Side-chain swaps in a nanobody against a CBM-cenC domain-containing protein

Target, the CBM-cenC domain-containing protein from Metabacillus indicus: MQIVNRIVNGSFEEGVVAPDSLPSPWLGVRSGVYEGIGHTGKRFGILGTGDNSFICQYVDVNAGESFEFKASMAADSNPSEPRPSATIYILISYYNDSFEFLGYGLKTFIAYDNLTSYSPSKTWSQIYAVTTTAPPGTTKALVLINKLAPIEYFEAPILIDDVMLTTYQIYNSEN

Starting nanobody, numbered sequentially rather than by an antibody scheme: DVQLQASGGGSVQAGGSLRLSCVASQNILSFFEMGWYRQVPGSQRERVALIEFSRALYAGSVEGRFTISRDNAKNSIYLQMNNLKPEDSAVYYCRAGSFDSYWGQGTQVTVSS

Predicted structure:
């Protein structure tokens, strides 16, 4: 029995670093990859300030599965010069092959200013949740991390690393 | 090792204009965010304008009057300040980066009524 992660490139360590684009299979708006001290490795995703900003990924899943969602997240902030984080929604949406919505696996949020400041110690908050069971007909999930657009445009950029959507799988050694 | 050289401050009468410049020692495309801050003696340094990814963001008190811009070929950002008011008087600083903050030396802006 082995834990299987359905997120591809959840650590952002693969592909090119670009501050305004994402490596495949990540999609997003006002988001990119930055180099620095990650939760692991030297790269992490970043969501920009001033408007809603998100990253997302479609993953293959099966009906009857449930998942543990994990992500490491931080605000581009320092307690000596604080910059609040906006509200962040985390959604996992189940779909069939025709992309018909079948329900949420996860619908949660991180409240305003409720992430650790990355500086000075390069600290990260660990976000953890368990999804509902994928309903009959499910073949896909959309994993979405979305920073909302507050009225104030100087809220902190959001750092994201080590995104995981895990379940158990039994492997046959002959495969 | 990033160095920022800010310039362009001075004295003007209310309603006047100034243009601040900040030249970086390295390619400014390597920074996620750059911006202008200002500080009045006895107060905290406040954010005036930021530029991320090509988006400009402004404090409400300066929106419509100030414009931040970048010139990648000259490795510089600018702050065009129009219709200046006495309350805009401050030391202005440029900043580059995210948490490894790099600050320019301040440049004084004084607006007389």
């Amino acid at each position: 029995m082995q834990i299987v992660n359905r997120i591809v490139n959840g650590s952002f360590e693969e592909g090119v670093v670009a501050p305004d684009s994402l490596p495949s299979p990540w999609l997003g708006v006002r988001s990119g990859v930055y180099e620095g001290i990650g939760h692991t490795g030297k790269r992490f995703g970043i969501l920009g300030t001033g408007d809603n900003s998100f990253i997302c990924q479609y993953v293959d899943v099966n009906a009857g599965e449930s998942f543990e969602f994990k992500a490491s997240m931080a605000a581009d902030s320092n307690p000596s010069e604080p910059r609040p984080s906006a509200t962040i929604y985390i959604l996992i949406s189940y779909y069939n092959d025709s992309f018909e919505f079948l329900g949420y696996g996860l619908k949660t949020f991180i409240a305003y200013d409720n992430l650790t400041s990355y500086s000075p110690s390069k600290t990260w908050s660990q976000i953890y949740a368990v999804t509902t069971t994928a309903p009959p007909g499910t073949t896909k999930a959309l994993v979405l991390i979305n920073k909302l657009a507050p009225i104030e445009y100087f809220e902190a950029p959001i750092l994201i690393d080590d995104v995981m959507l895990t379940t158990y799988q039994i492997y046959n050694s002959e495969n | 090792d990033v160095q920022l050289q800010a310039s362009g401050g001075g004295s003007v009468q209310a309603g006047g204009s100034l243009r601040l410049s900040c030249v970086a020692s390295q390619n400014i495309l390597s920074f996620f965010e750059m911006g202008w801050y200002r500080q009045v003696p006895g107060s905290q340094r406040e954010r005036v304008a930021l530029i991320e990814f090509s988006r400009a963001l402004y404090a409400g008190s300066v929106e419509g009057r100030f414009t931040i811009s970048r010139d990648n070929a000259k490795n510089s950002i600018y702050l065009q300040m129009n219709n200046l008011k006495p309350e805009d008087s401050a030391v202005y600083y440029c900043r580059a980066g995210s948490f490894d903050s790099y600050w320019g030396q301040g440049t004084q802006v004084t607006v007389s009524s």

Every structure and binding effect described here is predicted by computer, not measured.

1. Q: Rate F32Y/L57I/Y58G/D100E: helps, hurts, or neutral? A: Hurts, by prediction, so the starting design remains the reference, the best design so far. Binder Y32 adds a hydrogen bond to target D76, but binder position 100 loses its salt bridge to target K122 despite keeping its charge. Binder E52 also drops a hydrogen bond to target T49. These losses may outweigh the gain, though no single swap can be blamed.

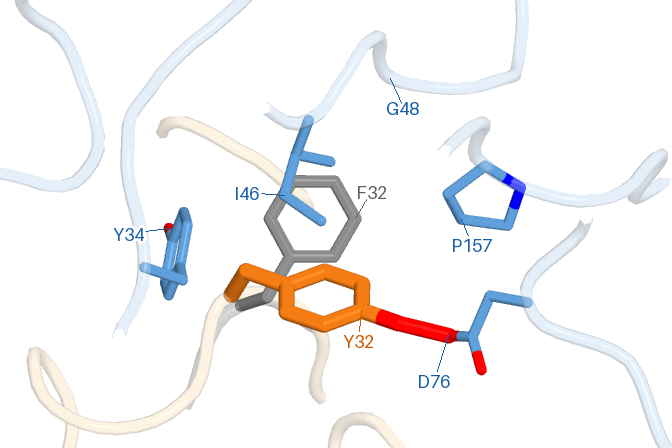
F32Y, with the old side chain in gray, the new one in orange, and target Y34, I46, D76 and P157 in blue. Throughout, dashed lines are the polar contacts of just the one model drawn; only those that persist from model to model count as bonds in the text.

2. Q: Please excuse the basic question, but what does F32V/L57G do to affinity? A: It greatly reduces predicted affinity. In the reference, binder F32 rests against target Y34, I46 and P157, and binder L57 against target T49, G50 and Y153. The variant cannot be placed reliably on the target, plausibly because shrinking both side chains removes too much hydrophobic surface.

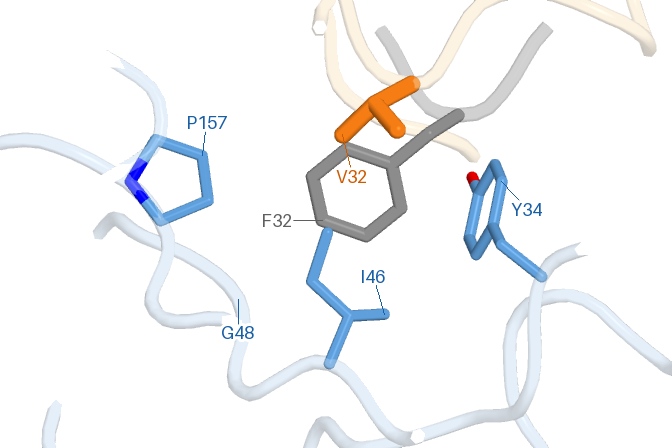
F32V beside target Y34, I46, G48 and P157.

3. Q: Would F32Y/E52S/L57M/F99W tighten or loosen the grip on the target? A: Tighten it, as modelled, and this variant becomes the reference. Binder Y32 keeps its ring contacts and hydrogen-bonds to the backbone of target T49, which the shorter binder S52 only grazes. Binder M57 trades target Y153 for F154, and binder W99 reaches target Y34, F44 and I46. Binder R47 also gains hydrogen bonds to the target backbone at E81 and P82. The credit belongs to the swaps as a group.

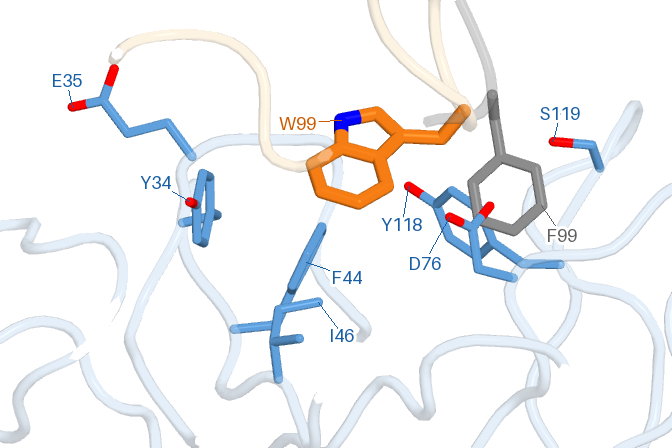
F99W among target Y34, F44, I46, D76 and Y118.

4. Q: Does L50Q/S54T impair binding? A: Yes, predicted binding is severely impaired. In the reference, binder L50 lies against target F154, while binder S54 touches target R30 and hydrogen-bonds to the T49 backbone. No dependable arrangement emerges for the variant. Polar glutamine may be a poor partner for the aromatic ring, but threonine's added branch could also matter.

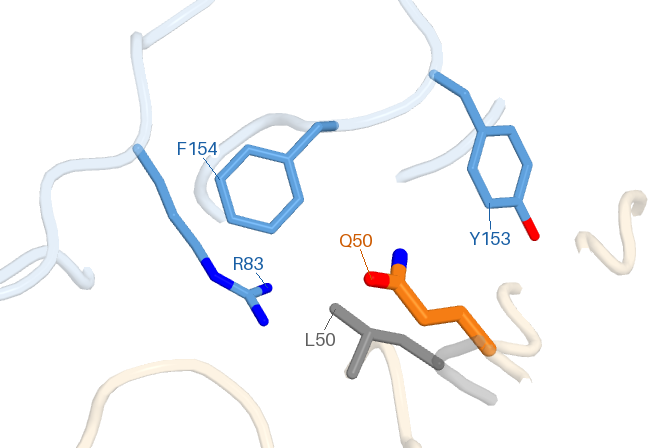
L50Q near target R83, Y153 and F154.

5. Q: Does F31Y/Y32L/S54N/W99M cost us anything in binding? A: Yes, a great deal of predicted binding is lost. Binder Y31 stays marginal, but binder L32 gives up target Y34 and G48, and binder M99 gives up target Y34 and I46. Binder positions 32 and 54 both lose their hydrogen bonds to the backbone of target T49. Thinner aromatic packing around target Y34 is one possible cause.

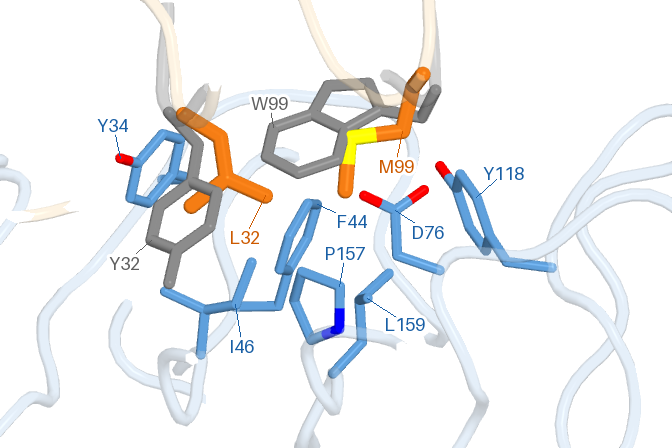
W99M and Y32L with target Y34, F44, I46, Y118 and P157.

6. Q: Is R55K deleterious to binding? A: Yes, it is predicted to be strongly deleterious. Binder R55 contacts target G50 and forms a salt bridge with D51; lysine instead lies against target Y153. The nanobody shifts, and its Y32 and F53 come away from target Y34. Keeping the charge does not keep the geometry, and the wider shift may matter more than the salt bridge itself.

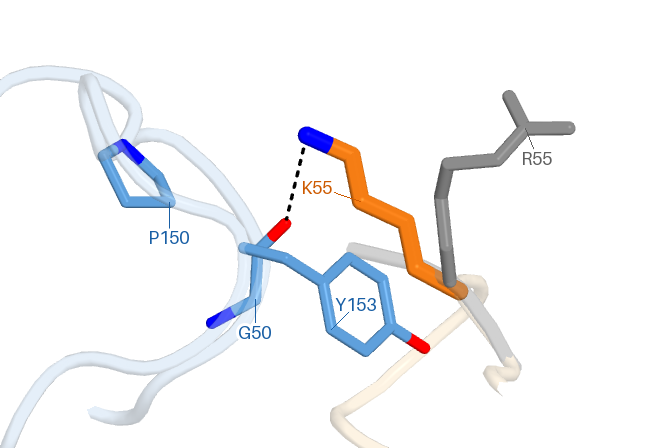
R55K near target G50, P150 and Y153, with the old binder laid onto the new pose.

7. Q: Rate L29S: helps, hurts, or neutral? A: Helps, in the prediction, and S29 joins the reference. This CDR1 leucine only brushes target Y34, whereas serine settles against target P19, which binder F53 leaves. Binder S52 gains packing with target T49, and binder W99 with target G36 and K122. A smaller residue here may let the neighboring loops seat better.

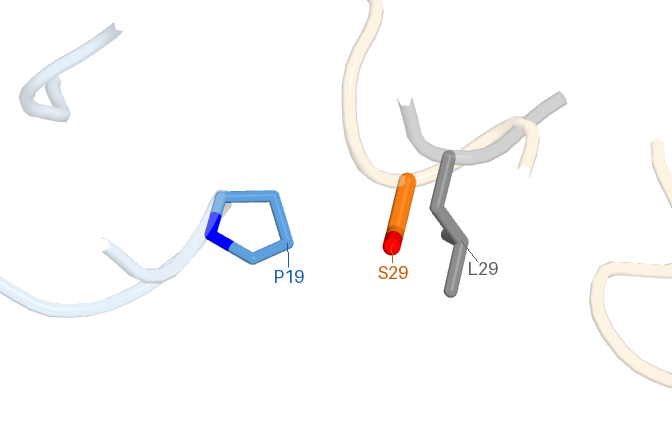
L29S beside target P19.

8. Q: What does S30N/F31W/F53L/S54W do to affinity for the target? A: It sharply reduces computed affinity. Binder positions 30 and 31 remain peripheral. Binder F53 spans target R30, S31, Y34, I46 and G48, while leucine meets only target P19 and D20. Binder W54 picks up target R30 and G48, but binder S52 loses its hold on target T49. The added bulk apparently cannot replace what is lost.

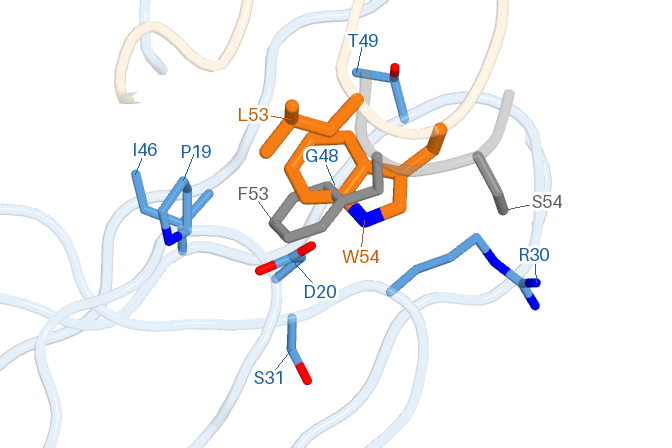
F53L and S54W with target P19, D20, R30, G48 and T49.

9. Q: Would F31V/E33D/S52T/F53L tighten or loosen the grip? A: Loosen it greatly, as modelled. The swaps alter binder E33, which pairs with target R83, binder S52, which hydrogen-bonds to target T49, and the broadly packed binder F53; binder F31 hardly participates. The variant's placement is too uncertain to show which contacts survive. Even chemically mild changes may add up where reach and shape matter.

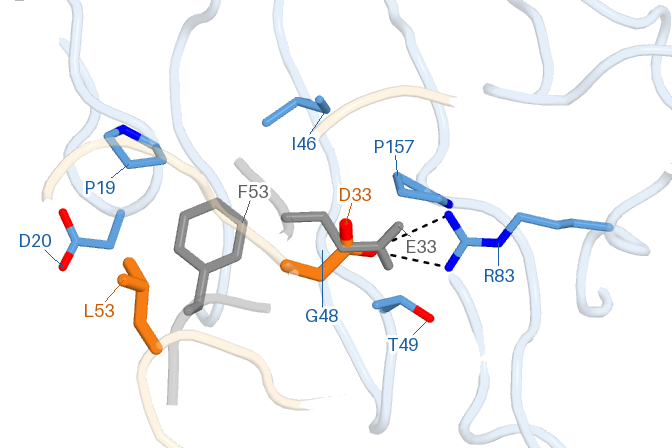
F53L and E33D with target P19, I46, G48, T49 and R83.

10. Q: Does Y32I/Y58F/A59I/W99H impair binding? A: Yes, predicted binding is badly impaired. Binder I32 keeps target Y34 and I46 but loses P157 and the hydrogen bond to D76. Binder F58 and I59 keep their predecessors' partners, and binder H99 makes new hydrogen bonds with target E35 and D76. Losing the tyrosine may contribute, as may binder F53 leaving target Y34.

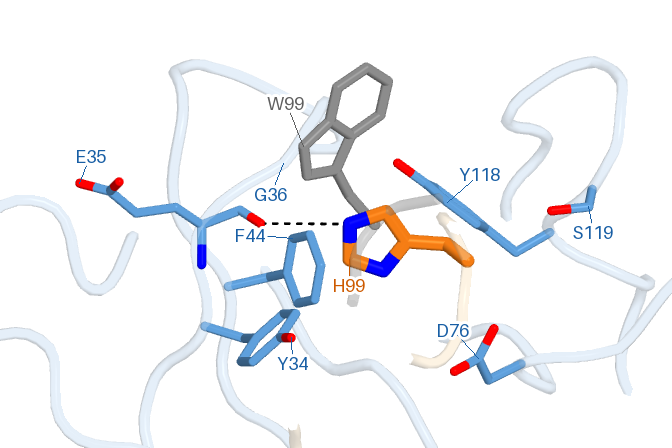
W99H among target Y34, E35, F44, D76 and Y118.

11. Q: Does R55T/W99G cost us anything in binding? A: No, it gains predicted binding, and both swaps enter the reference. Binder T55 stays on target G50 without the salt bridge to D51. Binder G99 surrenders tryptophan's packing against target G36, I37, F44 and K122, while neighboring binder D100 regains its salt bridge to target K122. Removing the large ring may make room for that pairing, although neither swap is tested alone.

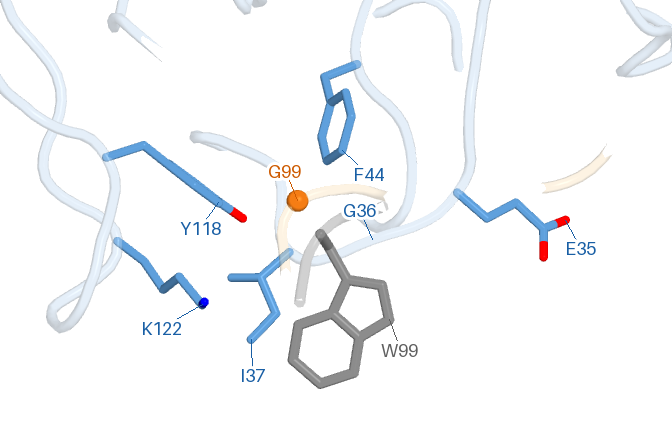
W99G near target G36, I37, F44 and K122.

12. Q: Is S52Y/G99R deleterious to binding? A: Yes, highly deleterious by prediction. Binder S52 hydrogen-bonds to both the backbone and side chain of target T49; tyrosine abandons these bonds and leans on target G48. Binder R99 finds hydrogen bonds to target I37 and Y118, but binder F53 slips off target R30 and S31. The larger side chains may disturb the fit of CDR2.

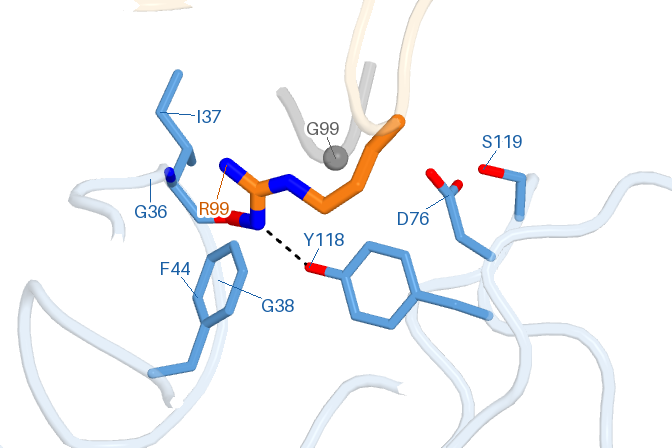
G99R near target I37, F44, D76 and Y118.

13. Q: Rate E33S/T55D: helps, hurts, or neutral? A: Hurts considerably, as computed. Binder E33 has a salt bridge to target R83 and a hydrogen bond to T49, and serine keeps neither. Binder D55 still touches target G50 but brings a negative charge toward target D51. Lost attraction, added repulsion or both could explain the result.

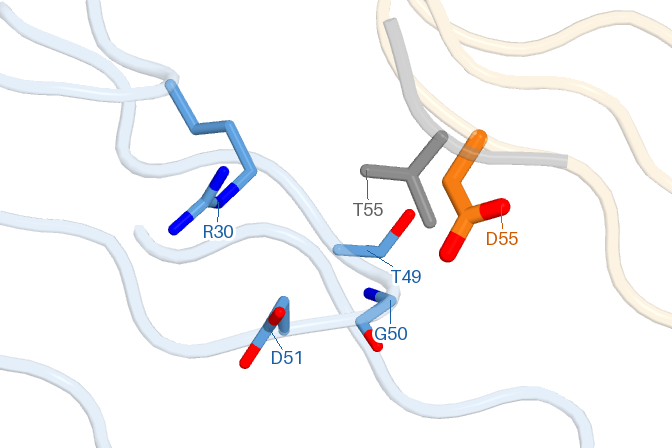
T55D beside target R30, T49, G50 and D51.

14. Q: A basic question again: what does S52T/Y58D do to affinity? A: It reduces predicted affinity steeply. The nanobody adopts a different orientation, with its position 52 bonding to target D76 instead of T49. Binder D58 loses tyrosine's faint contact with target Y153 and F154. The new hydrogen bond belongs to a rearranged complex, which suggests that the pair no longer suits the reference's fit.

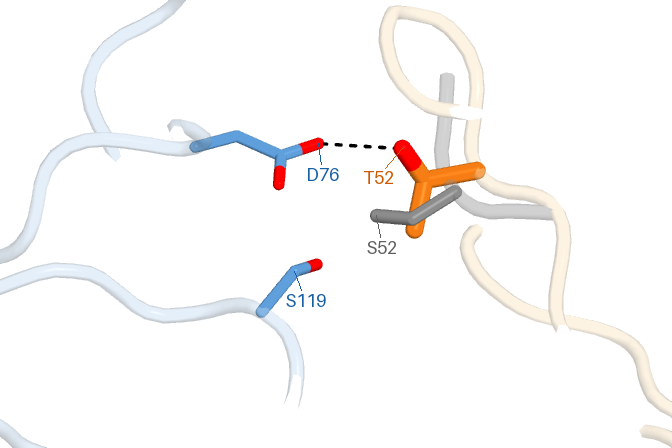
S52T near target D76 and S119, with the old binder laid onto the new pose.

15. Q: Would L50K tighten or loosen the grip? A: Loosen it greatly, according to the prediction. Like leucine, binder K50 lies against target F154, and it adds a hydrogen bond to the backbone of target E155. However, its positive charge sits close to target R83, and binder M57 loses contact with target F154. Repulsion and disturbed hydrophobic packing probably outweigh the new bond.

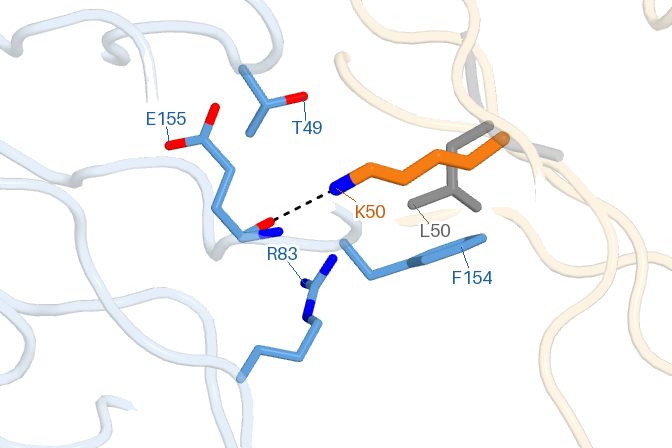
L50K among target T49, R83, F154 and E155.

16. Q: Does S30R impair binding? A: No, predicted binding is left about the same, and the reference keeps serine. Either side chain at binder position 30 only skims target Y34, which probably explains why so large a change in size and charge matters so little.

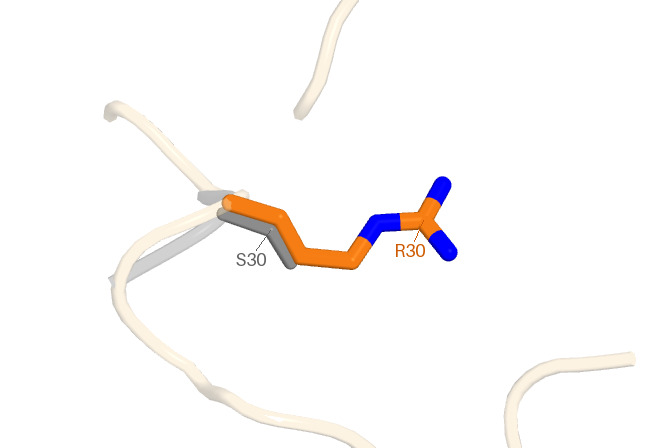
S30R, with no target residue close enough to be drawn.

17. Q: Does S30I/Y32D/Y58E/G99K cost us anything? A: Yes, much of the modelled binding is lost, and no trustworthy placement is found. Binder positions 30, 58 and 99 make only glancing contacts in the reference, whereas binder Y32 nestles among target Y34, F44, I46 and P157 and hydrogen-bonds to D76. Aspartate would remove the ring and put one acid beside another, making it a likely but unproven culprit.

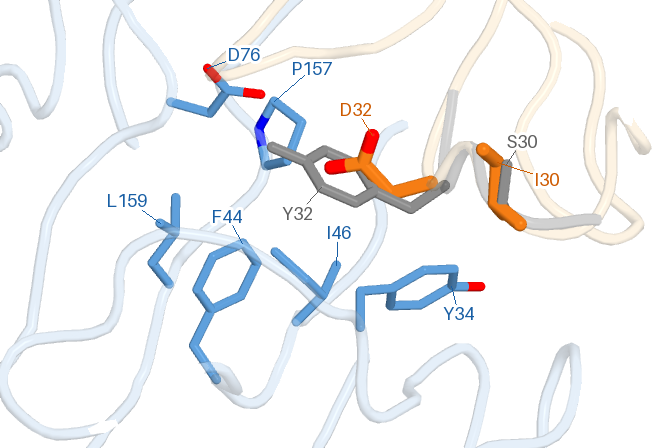
Y32D and S30I near target Y34, F44, I46, D76 and P157, with the variant laid onto the earlier design's pose.

18. Q: Is S30V/S52A/S54Y/Y58H deleterious to binding? A: Yes, the predicted loss is large. Binder V30 gains contacts with target V17, P19 and E35, and binder position 54, previously free, reaches target D76, R83 and P157. Yet binder A52 lacks the hydroxyl and hydrogen bonds that engaged target T49, and binder H58 has no stable partner. New contacts elsewhere seem unable to compensate.

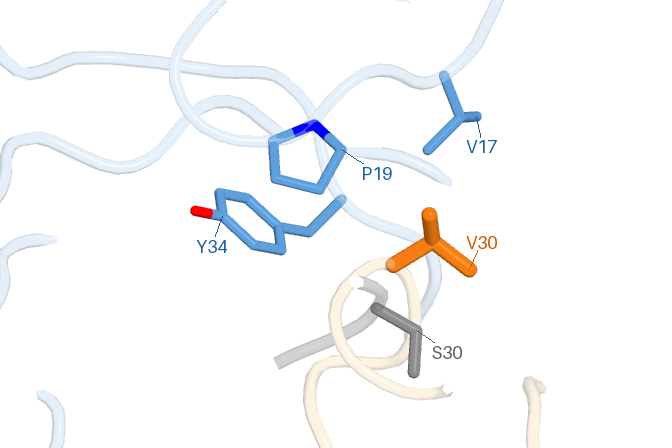
S30V beside target V17, P19 and Y34.

The best design overall comes from variant 11 and carries L29S/F32Y/E52S/R55T/L57M/F99G. It is predicted to bind far better than the start, with a confidently modelled interface.

Final sequence: DVQLQASGGGSVQAGGSLRLSCVASQNISSFYEMGWYRQVPGSQRERVALISFSTAMYAGSVEGRFTISRDNAKNSIYLQMNNLKPEDSAVYYCRAGSGDSYWGQGTQVTVSS

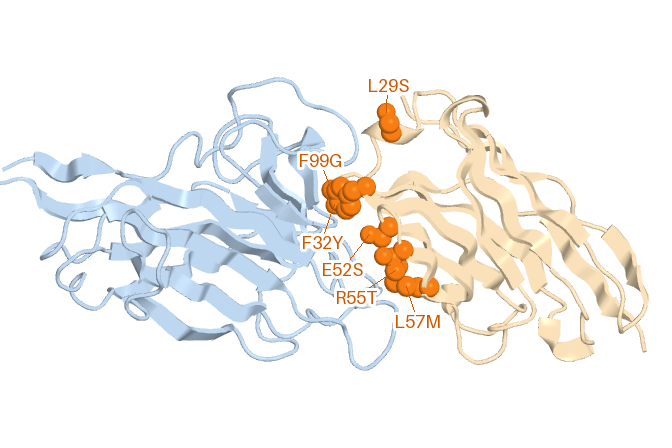
The whole final complex, with the target in pale blue, the binder in pale orange and the side chains that differ from the start as orange spheres.

The predictions favor aromatic rings at binder positions 32 and 53. Tyrosine at 32 covers target Y34, F44, I46 and P157 while bonding to D76, and phenylalanine at 53 spreads over the adjoining surface. They also favor nonpolar binder L50, M57 and A59 around target F154. The preferred polar pairings are binder S52 with target T49, binder E33 with target R83, binder D100 with target K122, and framework R47 with the target backbone at E81 and P82. Small side chains suit binder positions 29, 55 and 99, although only serine at 29 shows its benefit in isolation.

The clearest things to avoid are lysine at binder position 50, close to target R83, and lysine at binder position 55. With less certainty, since the swaps come in groups, the predictions also disfavor removing the binder's rings at 32 or 53, shortening its E33, or replacing its S52. A new hydrogen bond is a poor trade when it unsettles these contacts.